# Mutating a minibinder against FlgA

The target is FlgA from Paracoccaceae, a protein that helps form the P-ring of the flagellar basal body.

Target sequence: MRWGVLFCLLPLPAFADAVVTNRIVKAGQVITAADLSTVEALIPEAETDLLQIVGQEARVALYPGRPIRKGQVGPPAVIKRNQVVSLTYIIETLFIQTEGRALAQGAVGDVIPIINLMSRKTVQGRVQPDGTVSVSRTEG

Starting minibinder, 92 residues: MYYLVDAKKAGGYLTIIIRLVDDNGNQIPGSSVLFHFTLEMFRKNKPEIREIFEEFLSSMPEEFKERFKKMIDRLLEKGDKDSSESFKVKVQ

The predicted pose of the binder on its target:
């Protein structure tokens, strides 16, 4: 009776908007404001701030009218697959710089596999803002 | 094809550049390694740092390893005075 009514009013959050696309956005495309709309809906893990999504890259294909969920967008790649990049390793005052070929694309902060062009060995490295790749195991 | 090694000690730092060059002396693109470090760090001989250099050297011809180590020893023995050295070693 009175208890069931109160529980049924459980919450539509104050942010009732979810961000959707109004056209197909392919994986790897940078999202523009023209691609986006909002719908009034409570959707778990949906992105709700259109301005934060503009300029990001689609991680998967996005289909019209479907909410954009967290993880489906992220920073645009600054390194393309097969790109020759500078590999750096820094420990204390030791600085090592060499060249490698990226085996995957990456945005800033991504850890991607790079083949060292001199040694032919594959290493994992973190993409830096300047487009270099830092080789690190455990440091953040 | 040759490894070309150039080393410069200045200002308490050692900078070493290793490149692959063809028989005409032209650098092979994408074939360089640069090391830059303080002499103090190298003298500390921390296991972690030593492992990095040993791993790099393990991929090199034996002649390269020997000449590289001797070059480093000479540069360290000259104290903080500026100096430079170079050598080249056939890849195979």
């Amino acid at each position: 009776m009175r208890w069931g009514v109160l529980f049924c009013l459980l919450p539509l959050p104050a942010f009732a908007d979810a961000v959707v696309t109004n056209r197909i956005v392919k994986a790897g495309q940078v999202i523009t404001a023209a691609d986006l709309s909002t719908v009034e809906a409570l959707i778990p893990e949906a992105e709700t701030d259109l301005l934060q999504i503009v300029g990001q890259e689609a991680r998967v294909a996005l289909y019209p009218g479907r909410p954009i969920r967290k993880g489906q967008v992220g920073p645009p790649a600054v390194i393309k697959r097969n790109q020759v990049v500078s590999l750096t390793y820094i420990i204390e005052t030791l600085f090592i710089q060499t060249e490698g070929r990226a085996l995957a694309q990456g945005a800033v902060g991504d850890v991607i596999p790079i083949i060292n062009l001199m040694s032919r060995k594959t290493v994992q490295g973190r993409v830096q803002p300047d487009g270099t790749v830092s080789v690190s195991r455990t440091e953040g | 094809m040759y490894y070309l090694v150039d080393a410069k000690k200045a200002g308490g730092y050692l900078t070493i550049i290793i490149r692959l060059v063809d028989d005409n002396g032209n650098q092979i693109p994408g074939s360089s390694v640069l090391f830059h470090f303080t002499l103090e760090m190298f003298r500390k001989n921390k296991p972690e740092i030593r492992e990095i250099f040993e791993e790099f050297l393990s991929s090199m011809p034996e002649e390269f390893k020997e000449r590289f180590k001797k070059m480093i020893d000479r540069l360290l023995e000259k104290g903080d005075k500026d100096s430079s050295e170079s050598f080249k070693v056939k890849v195979q």

The site centers on a target strand running from L94 to E99, with which binder strand 3 pairs. Target residues Y89, I91, E92 and T93 lie toward one end, and N116 to K121 lie alongside. Below, residues numbered 60 or lower are the binder's, and those numbered 84 or higher are the target's.

Every structure, gain, loss and neutral effect here is a computational estimate, not a measurement. Each variant is made from, and compared with, the best design so far, called the working design.

## S32M + F35W + E48A

In strand 3, S32 makes a backbone hydrogen bond to T98 and F35 rests on I96, while E48 in helix 2 grazes I91. The calculation disfavors this variant. No reliable pose emerges, so the cause is unclear.

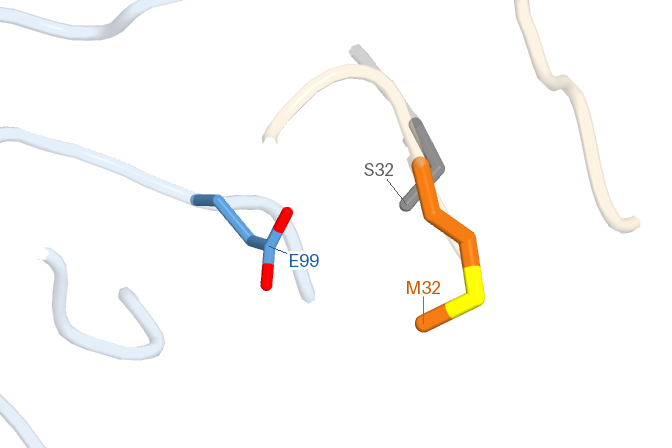
S32M near target E99, with the old side chain gray, the new one orange and target residues blue. Only one of the repeated predictions is pictured each time, with dashes for its possible hydrogen bonds; a bond that most other predictions lack is treated as absent in the text.

## M41N + F53M

M41 in helix 1 and F53 in helix 2 both lie against L94. The pair is predicted to be neutral. M53 has no steady contact, but N41 hydrogen-bonds to T93 and F56 settles onto Y89 and I96, perhaps in compensation.

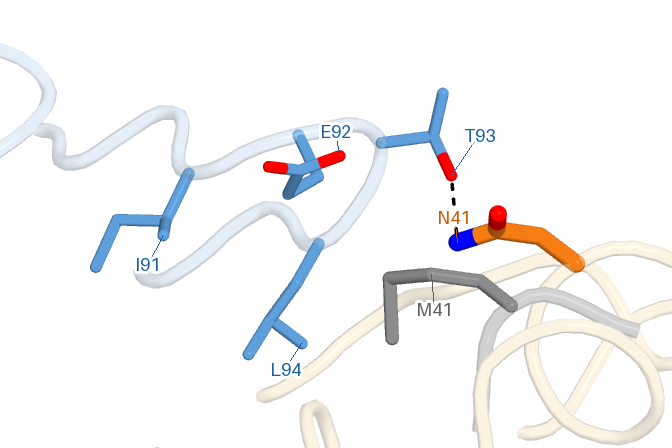
M41N beside target I91, E92, T93 and L94.

## H36Y + I52P + F53Y

H36 pairs with F95, I52 contacts Y89, I91 and L94, and F53 touches L94. The modelled interface deteriorates sharply, leaving no trustworthy pose. Proline may disrupt helix 2, although its effect is not isolated.

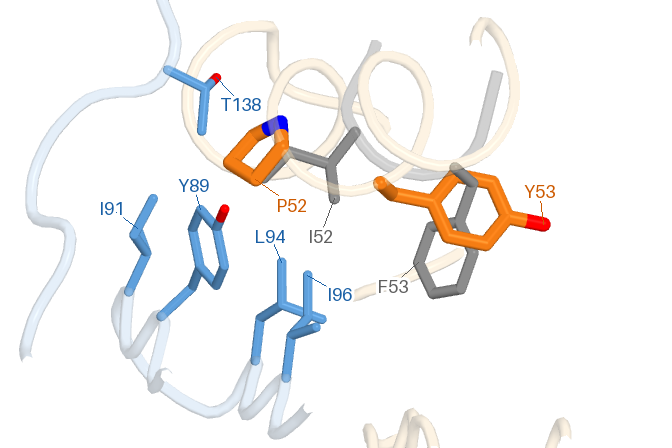
I52P and F53Y near target Y89, I91, L94 and I96.

## S32Q + H36V + I49V

S32 bonds to T98, H36 pairs with F95, and I49 in helix 2 covers I91 and L94. The combination is expected to reduce affinity. The binder's placement becomes too uncertain to show why.

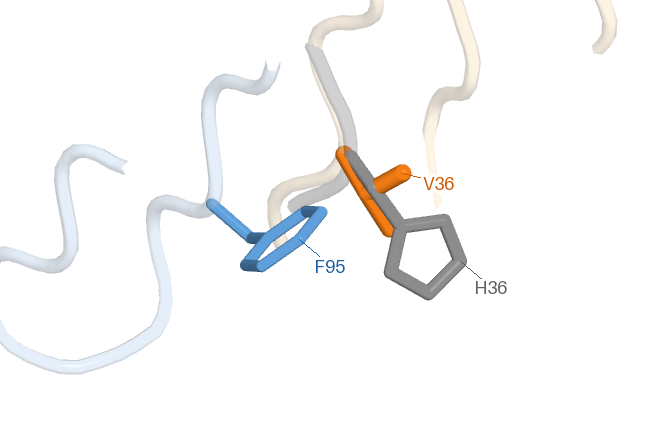
H36V beside target F95.

## V33K + M60V

V33 in strand 3 nestles against T98 and M118, and loop residue M60 brushes M118. This variant is strongly disfavored by the calculation. No dependable pose results, possibly because a charged lysine fits poorly where valine was packed.

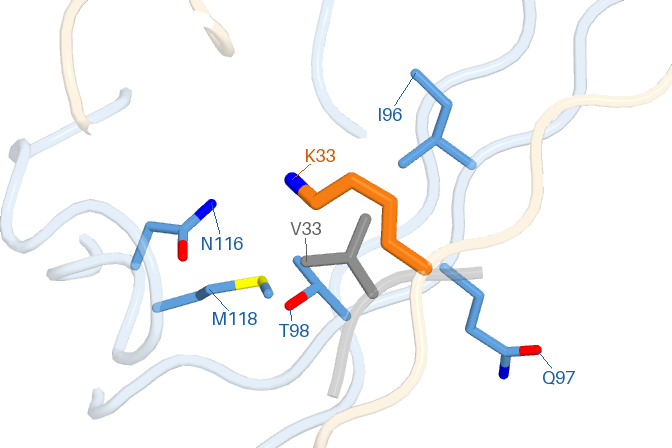
V33K near target T98, N116 and M118.

## S31G

S31, in the loop before strand 3, makes a backbone hydrogen bond to E99. The modelled interface improves, and S31G enters the working design. G31 only skims E99, L117 and M118, while M60 now rests on M118. Glycine's small size and backbone freedom may let the loop settle better.

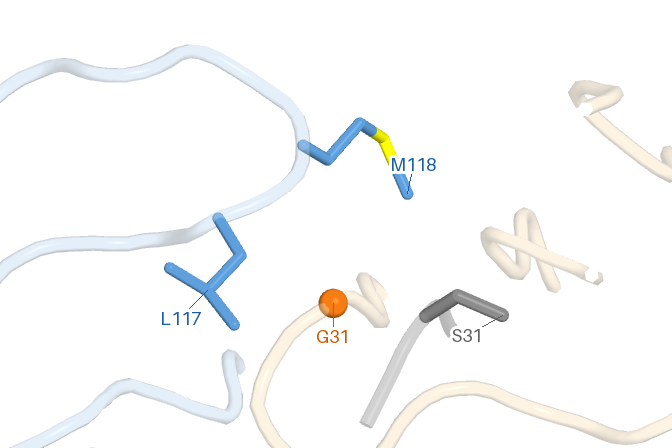
S31G beside target L117 and M118.

## M41D + R50M + F56Q

M41 contacts T93 and L94. In helix 2, R50 has no lasting target contact and F56 touches M118. The predicted effect is neutral, so the working design stands.

D41 bonds to T93, Q56 to N116 and S59 to the M118 backbone, while M50 remains unengaged. These gains may be offset by D41 approaching the like-charged E92 and by loss of the K46 salt bridge to E92.

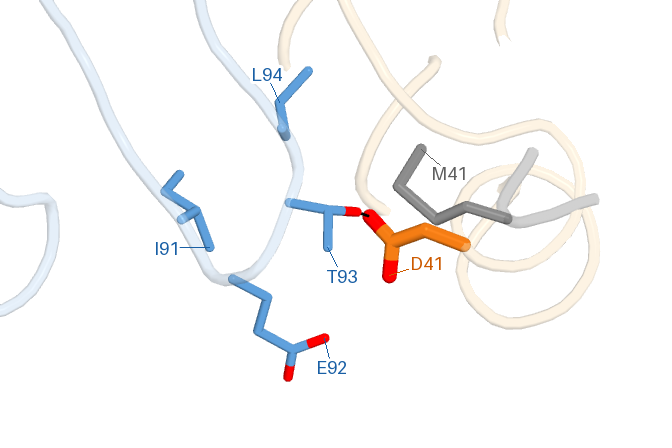
M41D beside target I91, E92, T93 and L94.

## Q27M + F35L + F37H

Loop residue Q27 grazes E99, while F35 and F37 in strand 3 cover I96 and L94 respectively. A large reduction in affinity is expected. No reliable pose remains, which may reflect the loss of both phenylalanines from a nonpolar surface.

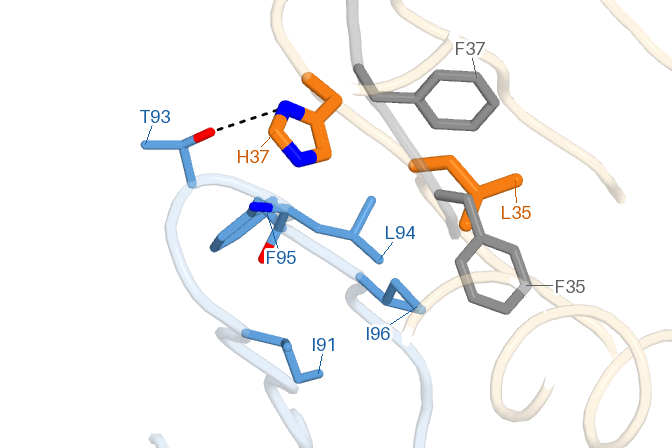
F37H and F35L near target L94, F95 and I96.

## H36V

H36 lies against F95 and shares a backbone hydrogen bond with it. Alone, this mutation is predicted to be deleterious. V36 keeps both interactions, but I49 leaves I91 and F53 leaves L94. The local contacts do not explain the result.

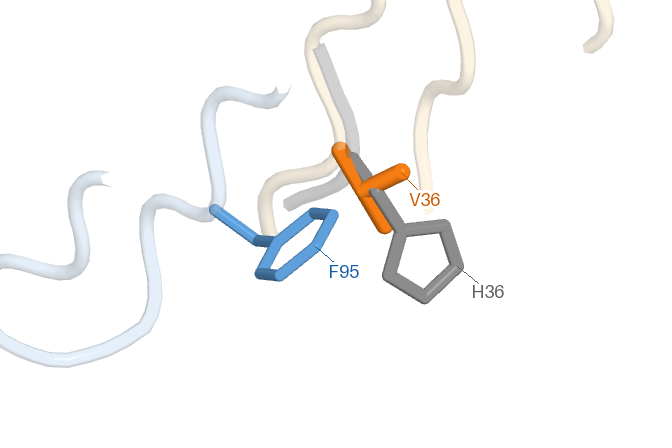
H36V next to target F95.

## K46I

Loop residue K46 leans on E92 and forms a salt bridge with it. The calculation strongly disfavors the change. I46 hardly reaches E92, and I52 and F53 come off L94. A nonpolar side chain probably suits this acidic neighbor poorly, though the bridge also vanished in a neutral variant and is unlikely to be the whole explanation.

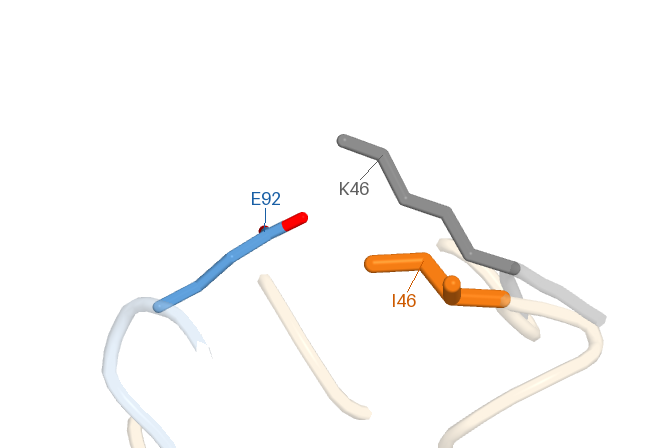
K46I beside target E92.

## L20P + F53M + E55D

L20 in strand 2 brushes L117 and M118, F53 touches L94, and E55 in helix 2 forms a salt bridge with R137. The modelled interface deteriorates. P20 and M53 lack steady contacts, D55 bridges to K121 instead, and K46 loses E92. Either proline in a strand or the rearranged charges could be responsible.

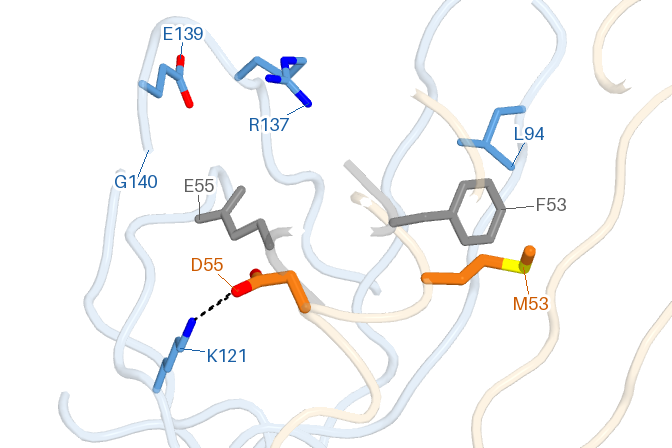
E55D and F53M near target L94, K121 and R137.

## T38Q + E55Y + S59T

T38 in strand 3 hydrogen-bonds to T93, E55 bridges to R137, and loop residue S59 has no steady partner. Together the mutations are predicted to be highly deleterious. Q38 touches T93 without the bond, Y55 skims K121, and T59 meets S119 and K121. The lost polar interactions may outweigh the added packing.

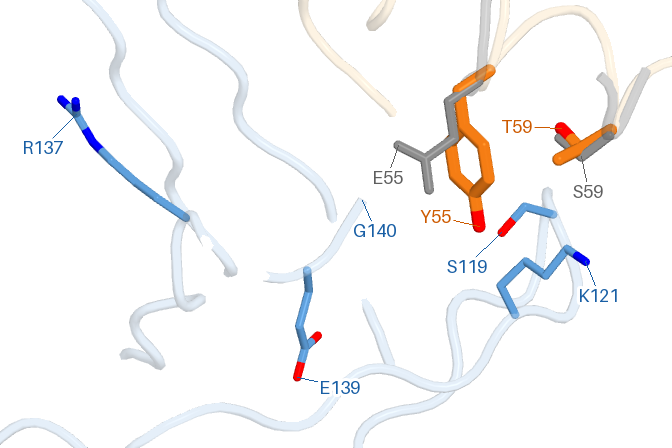
E55Y and S59T near target S119, K121 and R137.

## G30H + I49F

Loop residue G30 bonds through its backbone to E99 and L117, and I49 covers I91 and L94. This pair is expected to enhance affinity, and both mutations are carried forward.

The pose shifts. H30 lies against V84, E99 and L117, giving up the L117 bond but adding one to E99. F49 rests on L94, I52 gains I96 and F56 gains Y89. Histidine plausibly fills space that glycine left empty, but the two contributions cannot be separated.

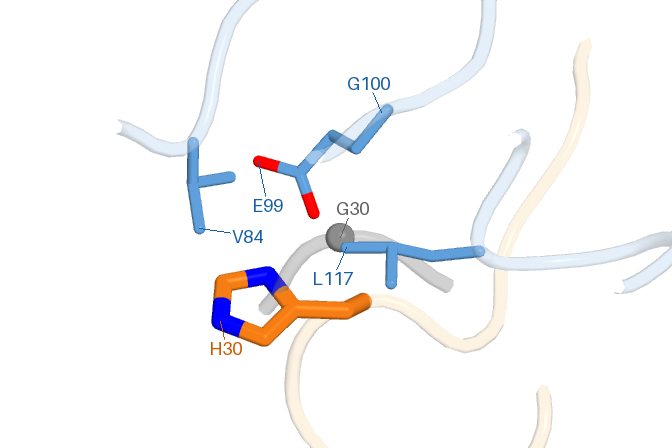
G30H among target V84, E99 and L117.

## G31S + M41Q

G31 lightly touches M118, and M41 spans E92, T93 and L94. The modelled interface deteriorates greatly. S31 makes only glancing contacts, Q41 leaves L94 and bonds to E92, and K46 loses its bridge. Restoring serine may undo the earlier gain, and glutamine may compete for E92.

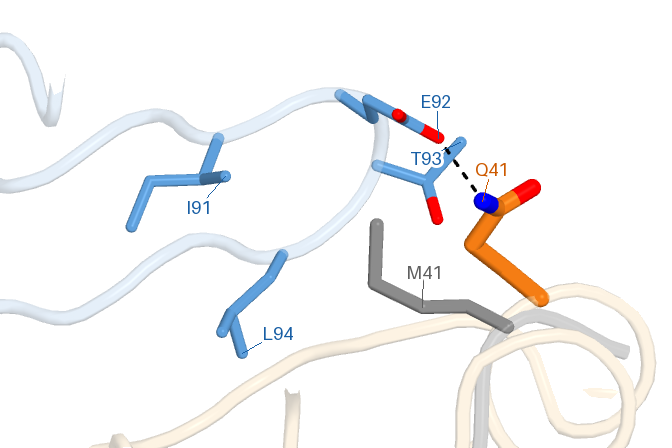
M41Q beside target I91, E92, T93 and L94.

## T38L + S59A

T38 touches and bonds to T93, while S59 grazes M118. The calculation is indifferent, and neither mutation is kept. L38 still contacts T93 and A59 has no steady partner, suggesting that the T38 hydrogen bond is dispensable.

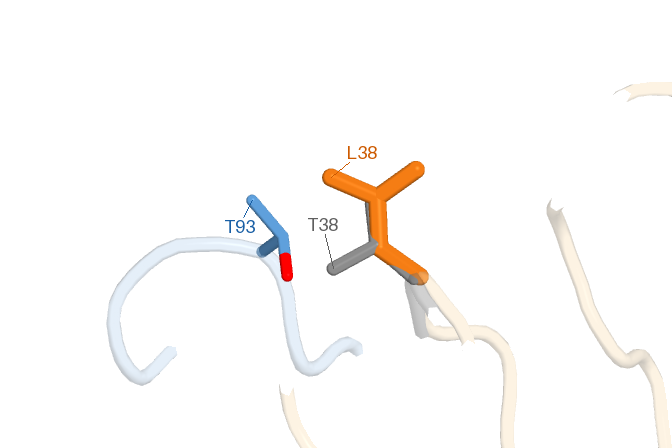
T38L beside target T93.

## M41A + E55D

M41 spans E92 to L94, while E55 bonds to Y89, touches K121 and bridges to R137. Reduced affinity is expected. In a shifted pose, A41 retains only T93 and D55 bridges to K121. The shorter side chains probably cannot reach all their former partners.

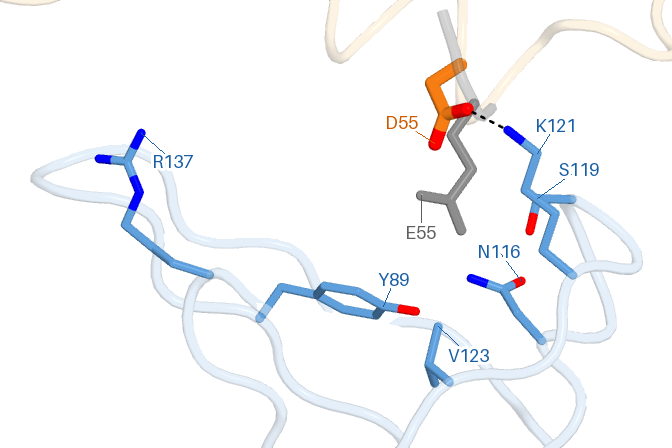
E55D near target Y89, K121 and R137.

## L34M + E48R

L34 in strand 3 rests on F95 and pairs with the Q97 backbone, and E48 brushes I91. The variant is disfavored by the calculation. M34 and R48 keep those contacts, but the pose shifts, T38 loses T93 and M41 loses L94. The cost may therefore be indirect.

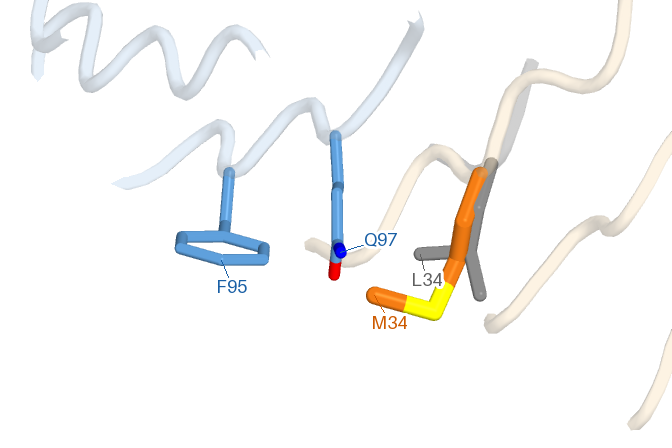
L34M beside target F95 and Q97.

## E40D + N45Q + E55D

E40 in helix 1 and N45 in the following loop have no steady target contacts, whereas E55 engages Y89, K121 and R137. These conservative mutations are predicted to be strongly deleterious. D40 and Q45 stay unengaged, D55 turns to K121, and F53 and F56 lose packing. Aspartate's shorter reach is again a suspect, though not isolated.

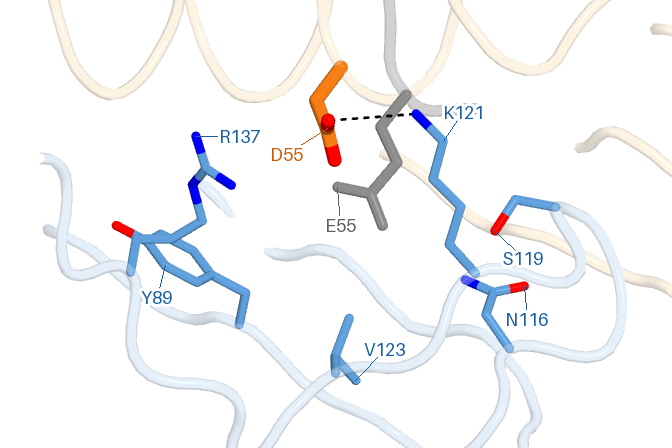
E55D among target Y89, N116, K121 and R137.

## S32T + L39V + F56Q

S32 bonds to T98, L39 in helix 1 has no steady partner, and F56 contacts Y89, I96, T98, N116 and M118. The variant is predicted to be beneficial and becomes the working design.

T32 keeps the backbone bond and V39 stays unengaged. Q56 retains Y89 and I96 and hydrogen-bonds to N116, while S59 bonds to the M118 backbone. Glutamine may suit this partly polar patch, but it also appeared in a neutral variant and cannot take sole credit.

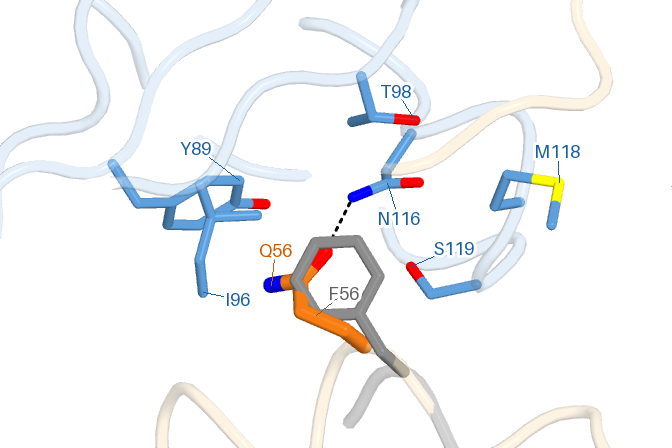
F56Q among target Y89, I96, N116 and M118.

## G30H + S31G + S32T + L39V + I49F + F56Q

The best design overall carries these six mutations. The calculation strongly favors it over the start and models its interface with confidence.

Final sequence: MYYLVDAKKAGGYLTIIIRLVDDNGNQIPHGTVLFHFTVEMFRKNKPEFREIFEEQLSSMPEEFKERFKKMIDRLLEKGDKDSSESFKVKVQ

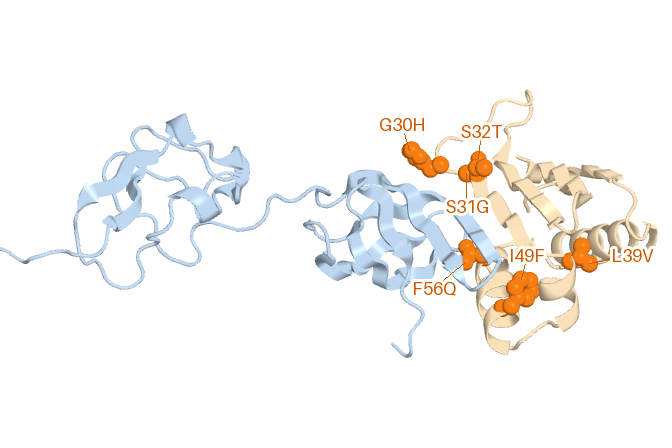
The final complex, with the target pale blue, the binder pale orange and mutated side chains as orange spheres.

## What this target wants from a binder

The predictions favor a binder strand paired with target F95 and Q97 through H36 and L34. Around it they favor nonpolar side chains: V33 against T98 and M118, F35 on I96, F37 and F49 on L94, and I52 on Y89 and I91. In the preceding loop, they prefer glycine at 31 and, as changed alongside position 49, a histidine at 30 that reaches E99.

At the rim, the favored design has lysine at 46 facing E92, glutamate at 55 near K121 and R137, and glutamine at 56 bonding to N116. Positions 38 and 41 appear to tolerate some substitutions, depending on the accompanying mutations.

The clearest mutations to avoid are K46I and H36V, each disfavored alone. Combined variants also argue, less directly, against proline in strand 2 or helix 2, charge at 33, and replacing F35, F37 or E55.